Tuning a minibinder against a LexA family regulator

A tyrosine on one of the target's helices, touched by two helices of the starting binder, is the landmark of this site. The target is a LexA family transcriptional regulator from Bacillota, and the binder has 67 residues, forming three helices and a closing strand. None of these designs has been made or tested, so every structure and outcome is computed.

Target: MSTGENIKKARINAGLTQKELGERLGITSQSIAQWETGRRGPKYESLQKLSEALGVPVYTLMGISEERERAPIPPGFEPLPKVVSVPLVGAIACGTPILAEQNIEKRIGIPEEWHADFALTCKGDSMAPRYLDGDIVCIRQQPSVENGQIAAVLIGEEATLKRFYQDGDLVTLVPINPAYTPLVYRGSELDSISIEGRVVGFCRGE

Starting binder: SREEEERIIREWLKILRDAKSKIRRDDMQLFLESYEIAYLAYLQSGNEEILEVGKKIKKKRWYFEKV

Modelled complex:
């Protein structure tokens, strides 16, 4: 079946008219009709929005089956890990929790097996060479981390990545880049920082 | 029919090429989802153009390094 026929089937199964679906997507019913008749092919972003609104995977809308027998994987065509959607946190509004809705730029797919709760974009070079500017760093939310782990730490209103060390009431936050000076907190100064979680992985685009 | 199958495969190629052209550094979901779709489409069709698009999507080189 064509993509248009699959869209129509999924819409009818969801109990929606073309008008109702268009209203959910912020587009005209004419646009929906053009896709369903095959007069216009939807772009990938449109298929993502349809998938969310109709509760079916994008590959279902494309008419691609999961029912094939396992075939040998061609060289260079390894399967990717199963993914889940987590929030990508951007700028943090003053006085809000890190995962407040206003702080979330978008949602992204990351490996399910990492058990990450959210992600940050690494900015600058203080964690070079291990984490570079633009890396998507995935965080498992937790109130504390073990010595030597890379933590997401909220200092004032800024989330940052540092290697964490604690000895008694002394905490040392160490940038991986040796050009940057470690931060030291002790005693009552610890009230000025918050451990948001530990790094469980990262994603880097070419 | 054969003609219908070829038309559907061309439709898949247009969609996958659109996805590939739009992959950004911070759009891991688009990368992972489009690669999975190319993978499934190839397994279902055996189409060599789909395989080539899938390989090009993979060359975007999203790293998934667990700590």

Each design makes swaps in the template, the best binder so far. Residues belong to the binder unless marked as the target's.

Is predicted binding preserved in the Gln44→Asn design? Result: preserved and improved, so this becomes the template. At the end of helix 2, the shorter amide keeps the hydrogen bond to the backbone of target Ser65 and now also rests against target Ser65 and Arg68, which suggests a snugger fit to this loop.

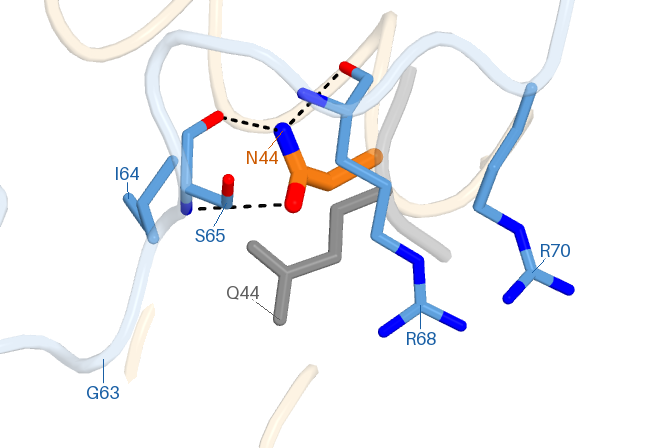
Gln44→Asn near target Ser65 and Arg68, with the old side chain gray, the new one orange and target residues blue. Dashes in these pictures mark polar contacts in a single prediction; only those that persist from model to model count as bonds in the text.

Does Ser1→Gly/Met28→Pro/Asn44→Gln/Lys58→Leu weaken or strengthen predicted binding? Result: it weakens it. Gln44 gives up the packing just gained, Pro28 loses target Cys203, and Leu58 lacks lysine's hydrogen bond to the backbone of target Gly76. Undoing the previous swap probably explains part of the loss.

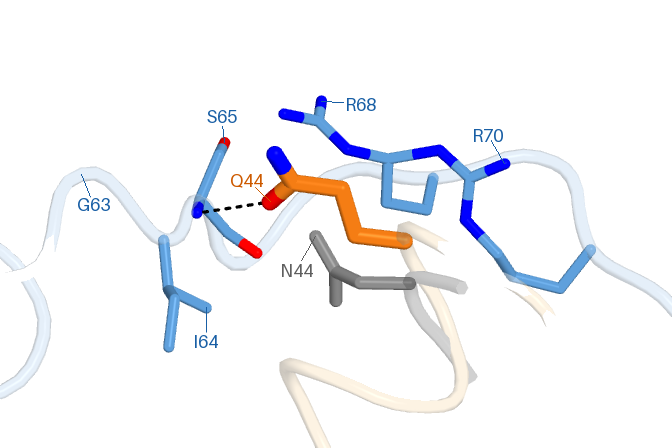
Asn44→Gln near target Ser65 and Arg68.

Does Tyr35→Lys/Tyr39→Leu/Asn44→Glu/Lys66→Glu reduce the expected affinity? Result: yes, severely, and the binder can no longer be placed reliably. In the template both tyrosines of this swap lie against target Phe77, and Lys66 against target Trp114. Removing the rings from helix 2 may matter, but no single swap can be blamed.

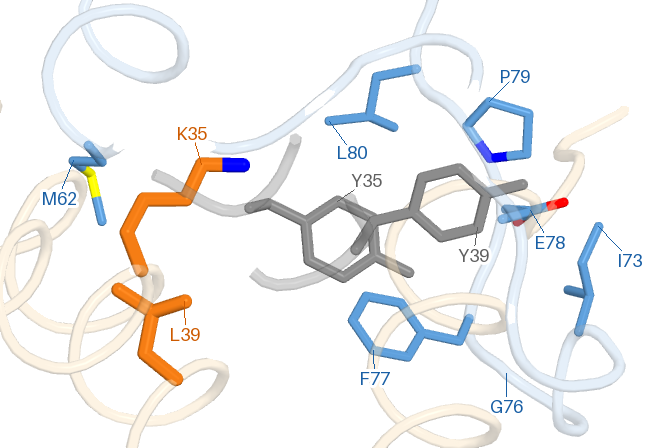
Tyr35→Lys/Tyr39→Leu laid onto the earlier pose, near target Ile73, Phe77 and Leu80.

Judge Ala19→Leu/Leu40→Phe/Leu43→Ala/Tyr63→Trp: does modelled binding drop? Result: yes, steeply. Leu19 still touches the landmark, target Tyr44, but neighboring Asp18 loses its hydrogen bond to that residue's backbone, and Phe40 leaves target Tyr59. On the strand, Trp63 gains contacts that include target Pro111 and Trp114, without rescuing the design.

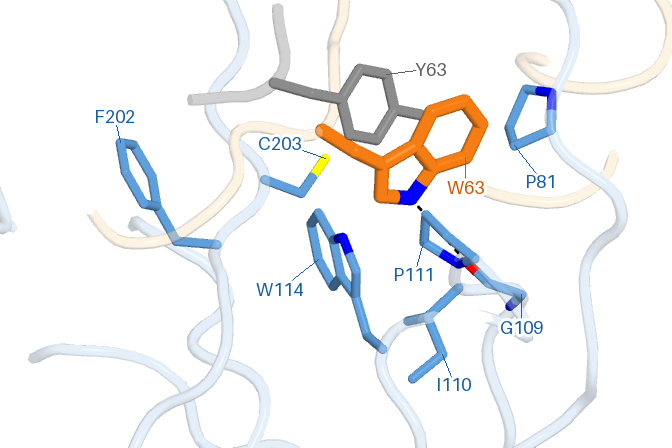
Tyr63→Trp near target Pro81, Pro111, Trp114 and Cys203.

Is predicted binding preserved with Tyr39→Arg/Leu43→Gln/Lys58→Tyr/Glu65→Lys? Result: it improves, and all four swaps enter the template. Arg39 lies along target Ile73, Pro74 and Phe77, Gln43 meets target Pro74, and Tyr58 in helix 3 reaches target Glu78 and Leu80. Position 65 trades a salt bridge with target Arg130 for backbone pairing with target Phe202, despite the like charge of target Arg204 nearby. Any of these could contribute.

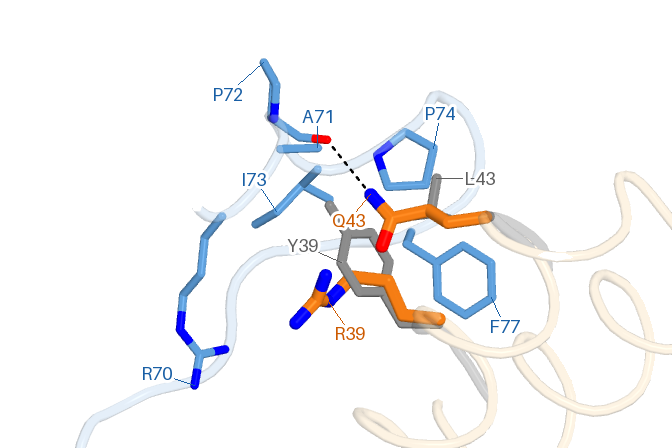
Tyr39→Arg/Leu43→Gln near target Ile73, Pro74 and Phe77, with the old binder laid onto the new pose.

Does Ile15→Leu/Ala19→Tyr/Gln43→Ile/Tyr58→Lys weaken or strengthen computed binding? Result: it weakens it greatly. Positions 15, 19 and 43 keep their partners, while Lys58 gives up target Leu80 and forms a salt bridge with target Glu78. Arg24 and Arg25, in the loop after helix 1, also lose contacts, but the main cause is unclear.

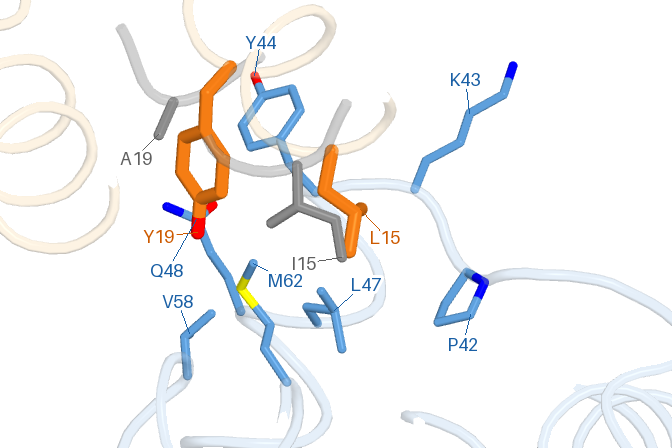
Ile15→Leu/Ala19→Tyr near target Tyr44, Leu47 and Met62.

Does Ala19→Leu alone reduce the predicted affinity? Result: yes, sharply. Either side chain touches target Tyr44, but with leucine, Ile37 loses that ring, Asp18 loses target Lys43, and Glu33 loses its hydrogen bond to target Gln48. In this template, the added bulk on helix 1 seems to unsettle its surroundings.

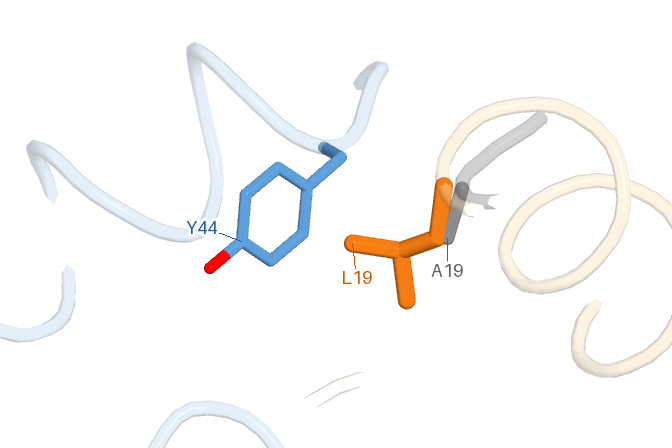
Ala19→Leu beside target Tyr44.

Judge Tyr42→Leu: does expected binding drop? Result: yes, a long way. The tyrosine in helix 2 lies against target Pro74 and Phe77, whereas leucine finds no lasting partner. A flat aromatic face suits both rings, and the shorter, branched side chain probably cannot reach them.

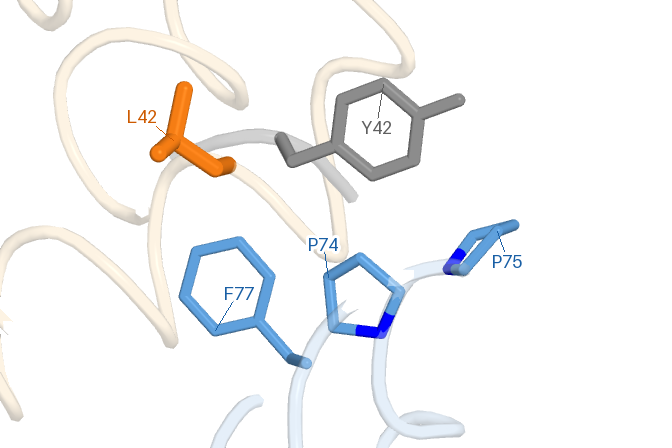
Tyr42→Leu near target Pro74, Pro75 and Phe77.

Is modelled binding preserved with Ile8→Phe/Lys22→Glu/Met28→Ile/Leu40→Met? Result: no, it is much reduced. Glu22 brings a negative charge close to target Glu45, and position 28 shifts from target Val83, Gly109, Ile110 and Pro111 to target Ile136 and Cys203. Phe8 and Met40 keep their partners, so the repulsion and the shift are plausible causes.

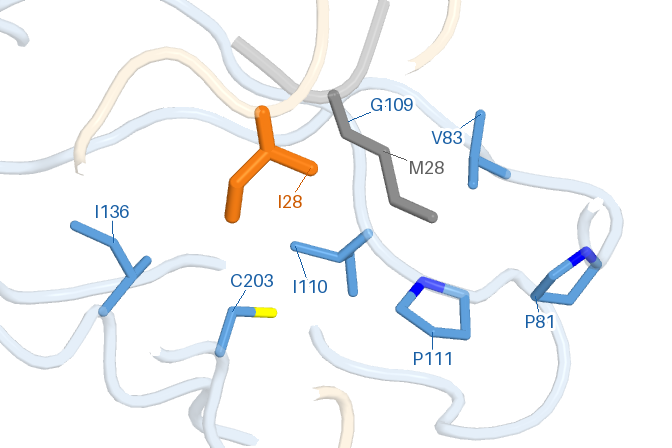
Met28→Ile near target Val83, Ile110, Ile136 and Cys203.

Does Asp18→Glu/Lys20→Leu/Arg24→Ser/Lys66→Pro weaken or strengthen predicted binding? Result: it weakens it. Glu18 adds packing against target Tyr44, and position 20 stays clear of the target, but Ser24 forfeits the salt bridge to target Glu206. Pro66 still touches target Trp114, although proline generally suits strands poorly.

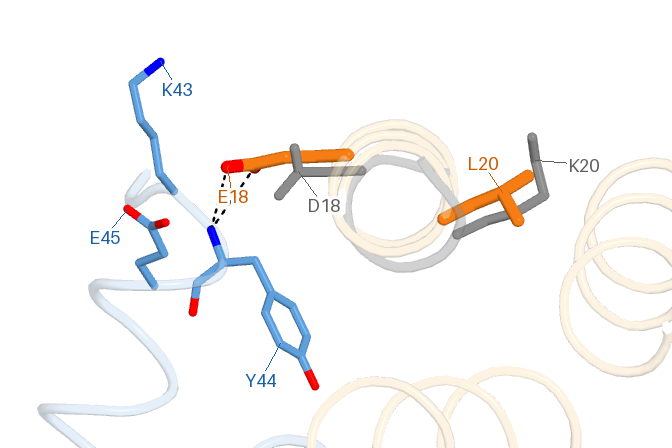
Asp18→Glu/Lys20→Leu with target Lys43, Tyr44 and Glu45.

Does Trp12→Leu/Met28→Ser/Phe31→His/Leu51→Gln reduce the computed affinity? Result: yes, drastically, leaving no trustworthy model of the complex. In the template, Trp12 covers target Met62 and Ile64 and hydrogen-bonds to the former's backbone, which a leucine side chain cannot do. The other swaps make nonpolar contact residues polar, so the damage may be shared.

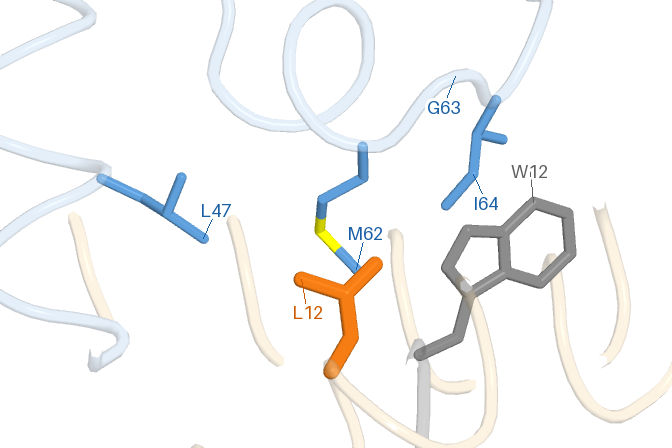
Trp12→Leu laid onto the earlier pose, near target Met62 and Ile64.

Judge Glu11→Asp/Ala19→Val/Arg24→Tyr/Phe31→Tyr: does predicted binding drop? Result: yes, heavily. Asp11, apparently too short, loses the hydrogen bonds from helix 1 to target Thr3, and Tyr24 loses the salt bridge to target Glu206. Val19 and Tyr31 stay against target Tyr44 and Leu80 respectively, which does not prove them harmless.

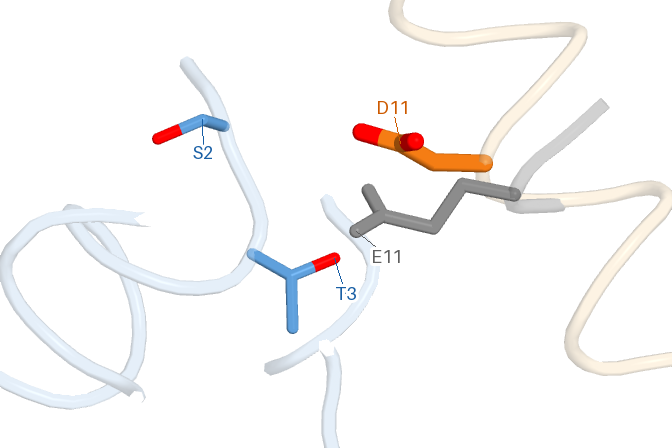
Glu11→Asp near target Ser2 and Thr3.

Is expected binding preserved with Ile8→Arg/Ile15→Arg/Asp26→Gly/Met28→Leu? Result: no, it falls markedly. Arg15 gains a hydrogen bond to the backbone of target Pro42, but sets a charged residue against the nonpolar target Leu47 and Met62, probably at a cost. Arg8 only grazes target Met1, Gly26 loses the salt bridge to target Lys106, and Leu28 keeps methionine's partners.

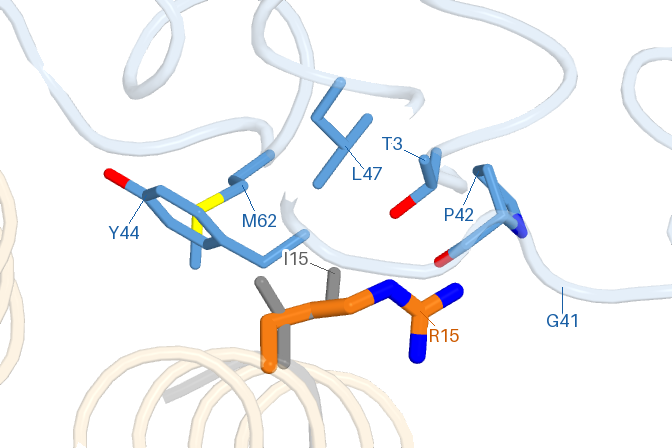
Ile15→Arg near target Pro42, Leu47 and Met62.

Does Asp18→Glu/Ala19→Leu/Arg39→Met/Gly54→Leu weaken or strengthen modelled binding? Result: it strengthens it, and this becomes the template. Leu54 in helix 3 reaches target Pro74 and Phe77, where glycine offered almost nothing. Met39 covers target Ile73, Pro74 and Phe77 without arginine's charge, and Glu18 joins Leu19 against target Tyr44. Leu19 is harmful alone, so its companions presumably accommodate or outweigh it.

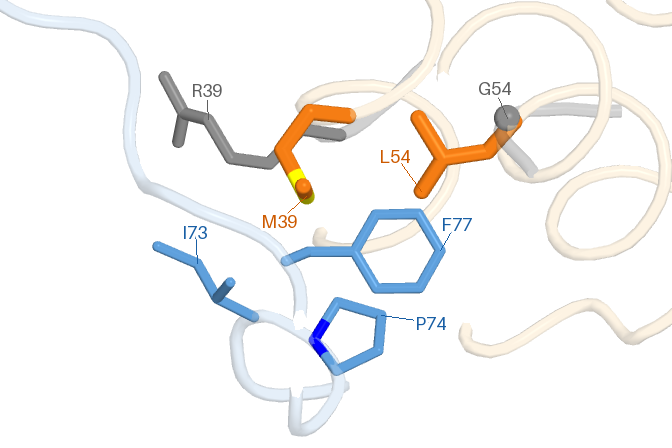
Arg39→Met/Gly54→Leu near target Ile73, Pro74 and Phe77, with the old binder laid onto the new pose.

Does Lys65→Arg reduce the predicted affinity? Result: no, it stays about the same, and the template keeps lysine. Both residues lean on target Phe202 and pair with it through the backbone, so either long, positive side chain appears to serve.

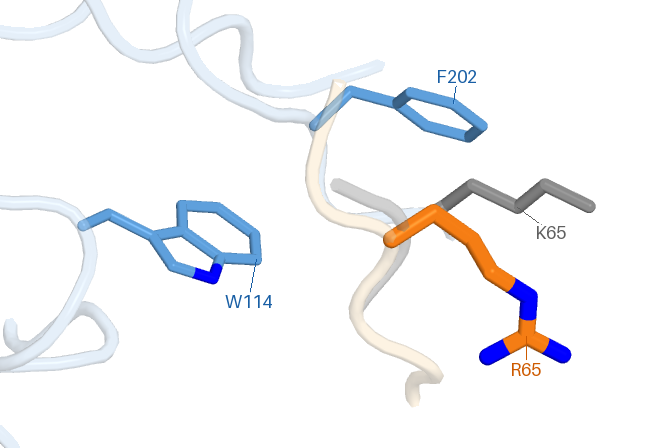
Lys65→Arg near target Trp114 and Phe202.

Judge Gln29→Arg: does computed binding drop? Result: yes, it drops. Early in helix 2, glutamine touches target Ile108 and hydrogen-bonds to the backbone of target Gly109. Arginine loses both and merely brushes target Tyr44 and Gln48, suggesting that the smaller, neutral amide fits better.

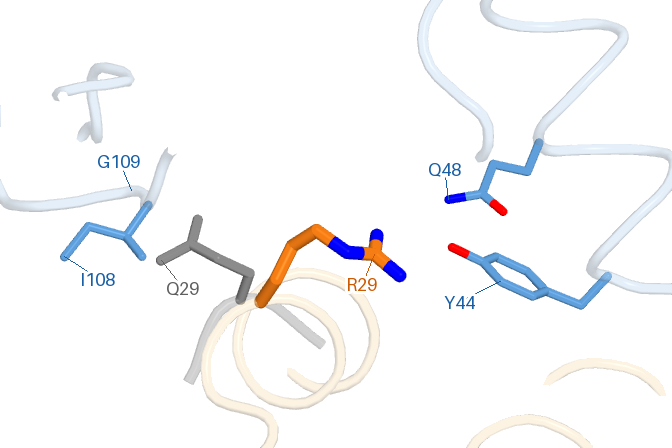
Gln29→Arg with target Tyr44, Gln48, Ile108 and Gly109.

The best design carries Asp18→Glu/Ala19→Leu/Tyr39→Met/Leu43→Gln/Gln44→Asn/Gly54→Leu/Lys58→Tyr/Glu65→Lys. It is predicted to bind far better than the starting binder, and its interface is modelled with confidence.

Final binder: SREEEERIIREWLKILRELKSKIRRDDMQLFLESYEIAMLAYQNSGNEEILEVLKKIYKKRWYFKKV

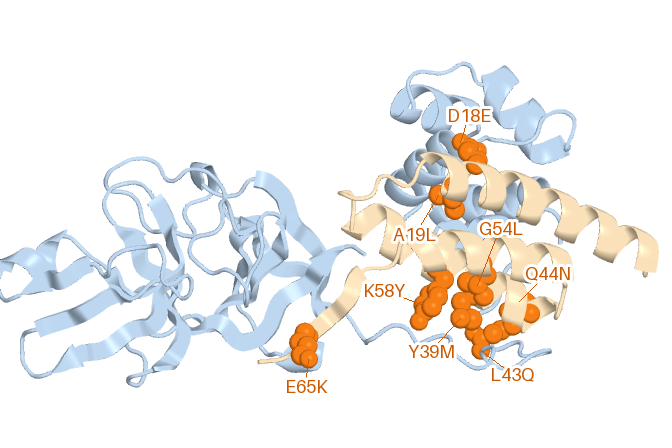
The final complex, with the target pale blue, the binder pale orange and side chains that differ from the start as orange spheres.

On helix 1, the predictions favor a long acid at position 11 for target Thr3, tryptophan at 12 and a nonpolar residue at 15 over target Met62. Glu18, Leu19, Leu30 and Glu33 surround target Tyr44. The target loop holding Ile73, Pro74 and Phe77 appears to want an aromatic ring at 42 and broad nonpolar cover from Tyr35, Met39, Leu54 and Tyr58. Neutral amides, Gln29 and Asn44, suit the target's backbone, while the closing strand pairs with target Val200, Phe202 and Arg204.

The predictions disfavor leucine at 42, arginine at 29 and leucine introduced alone at 19. Less certainly, because those swaps come in groups, they also argue against shortening Glu11, replacing Trp12 or Tyr35, charging position 15 and placing an acid beside target Glu45.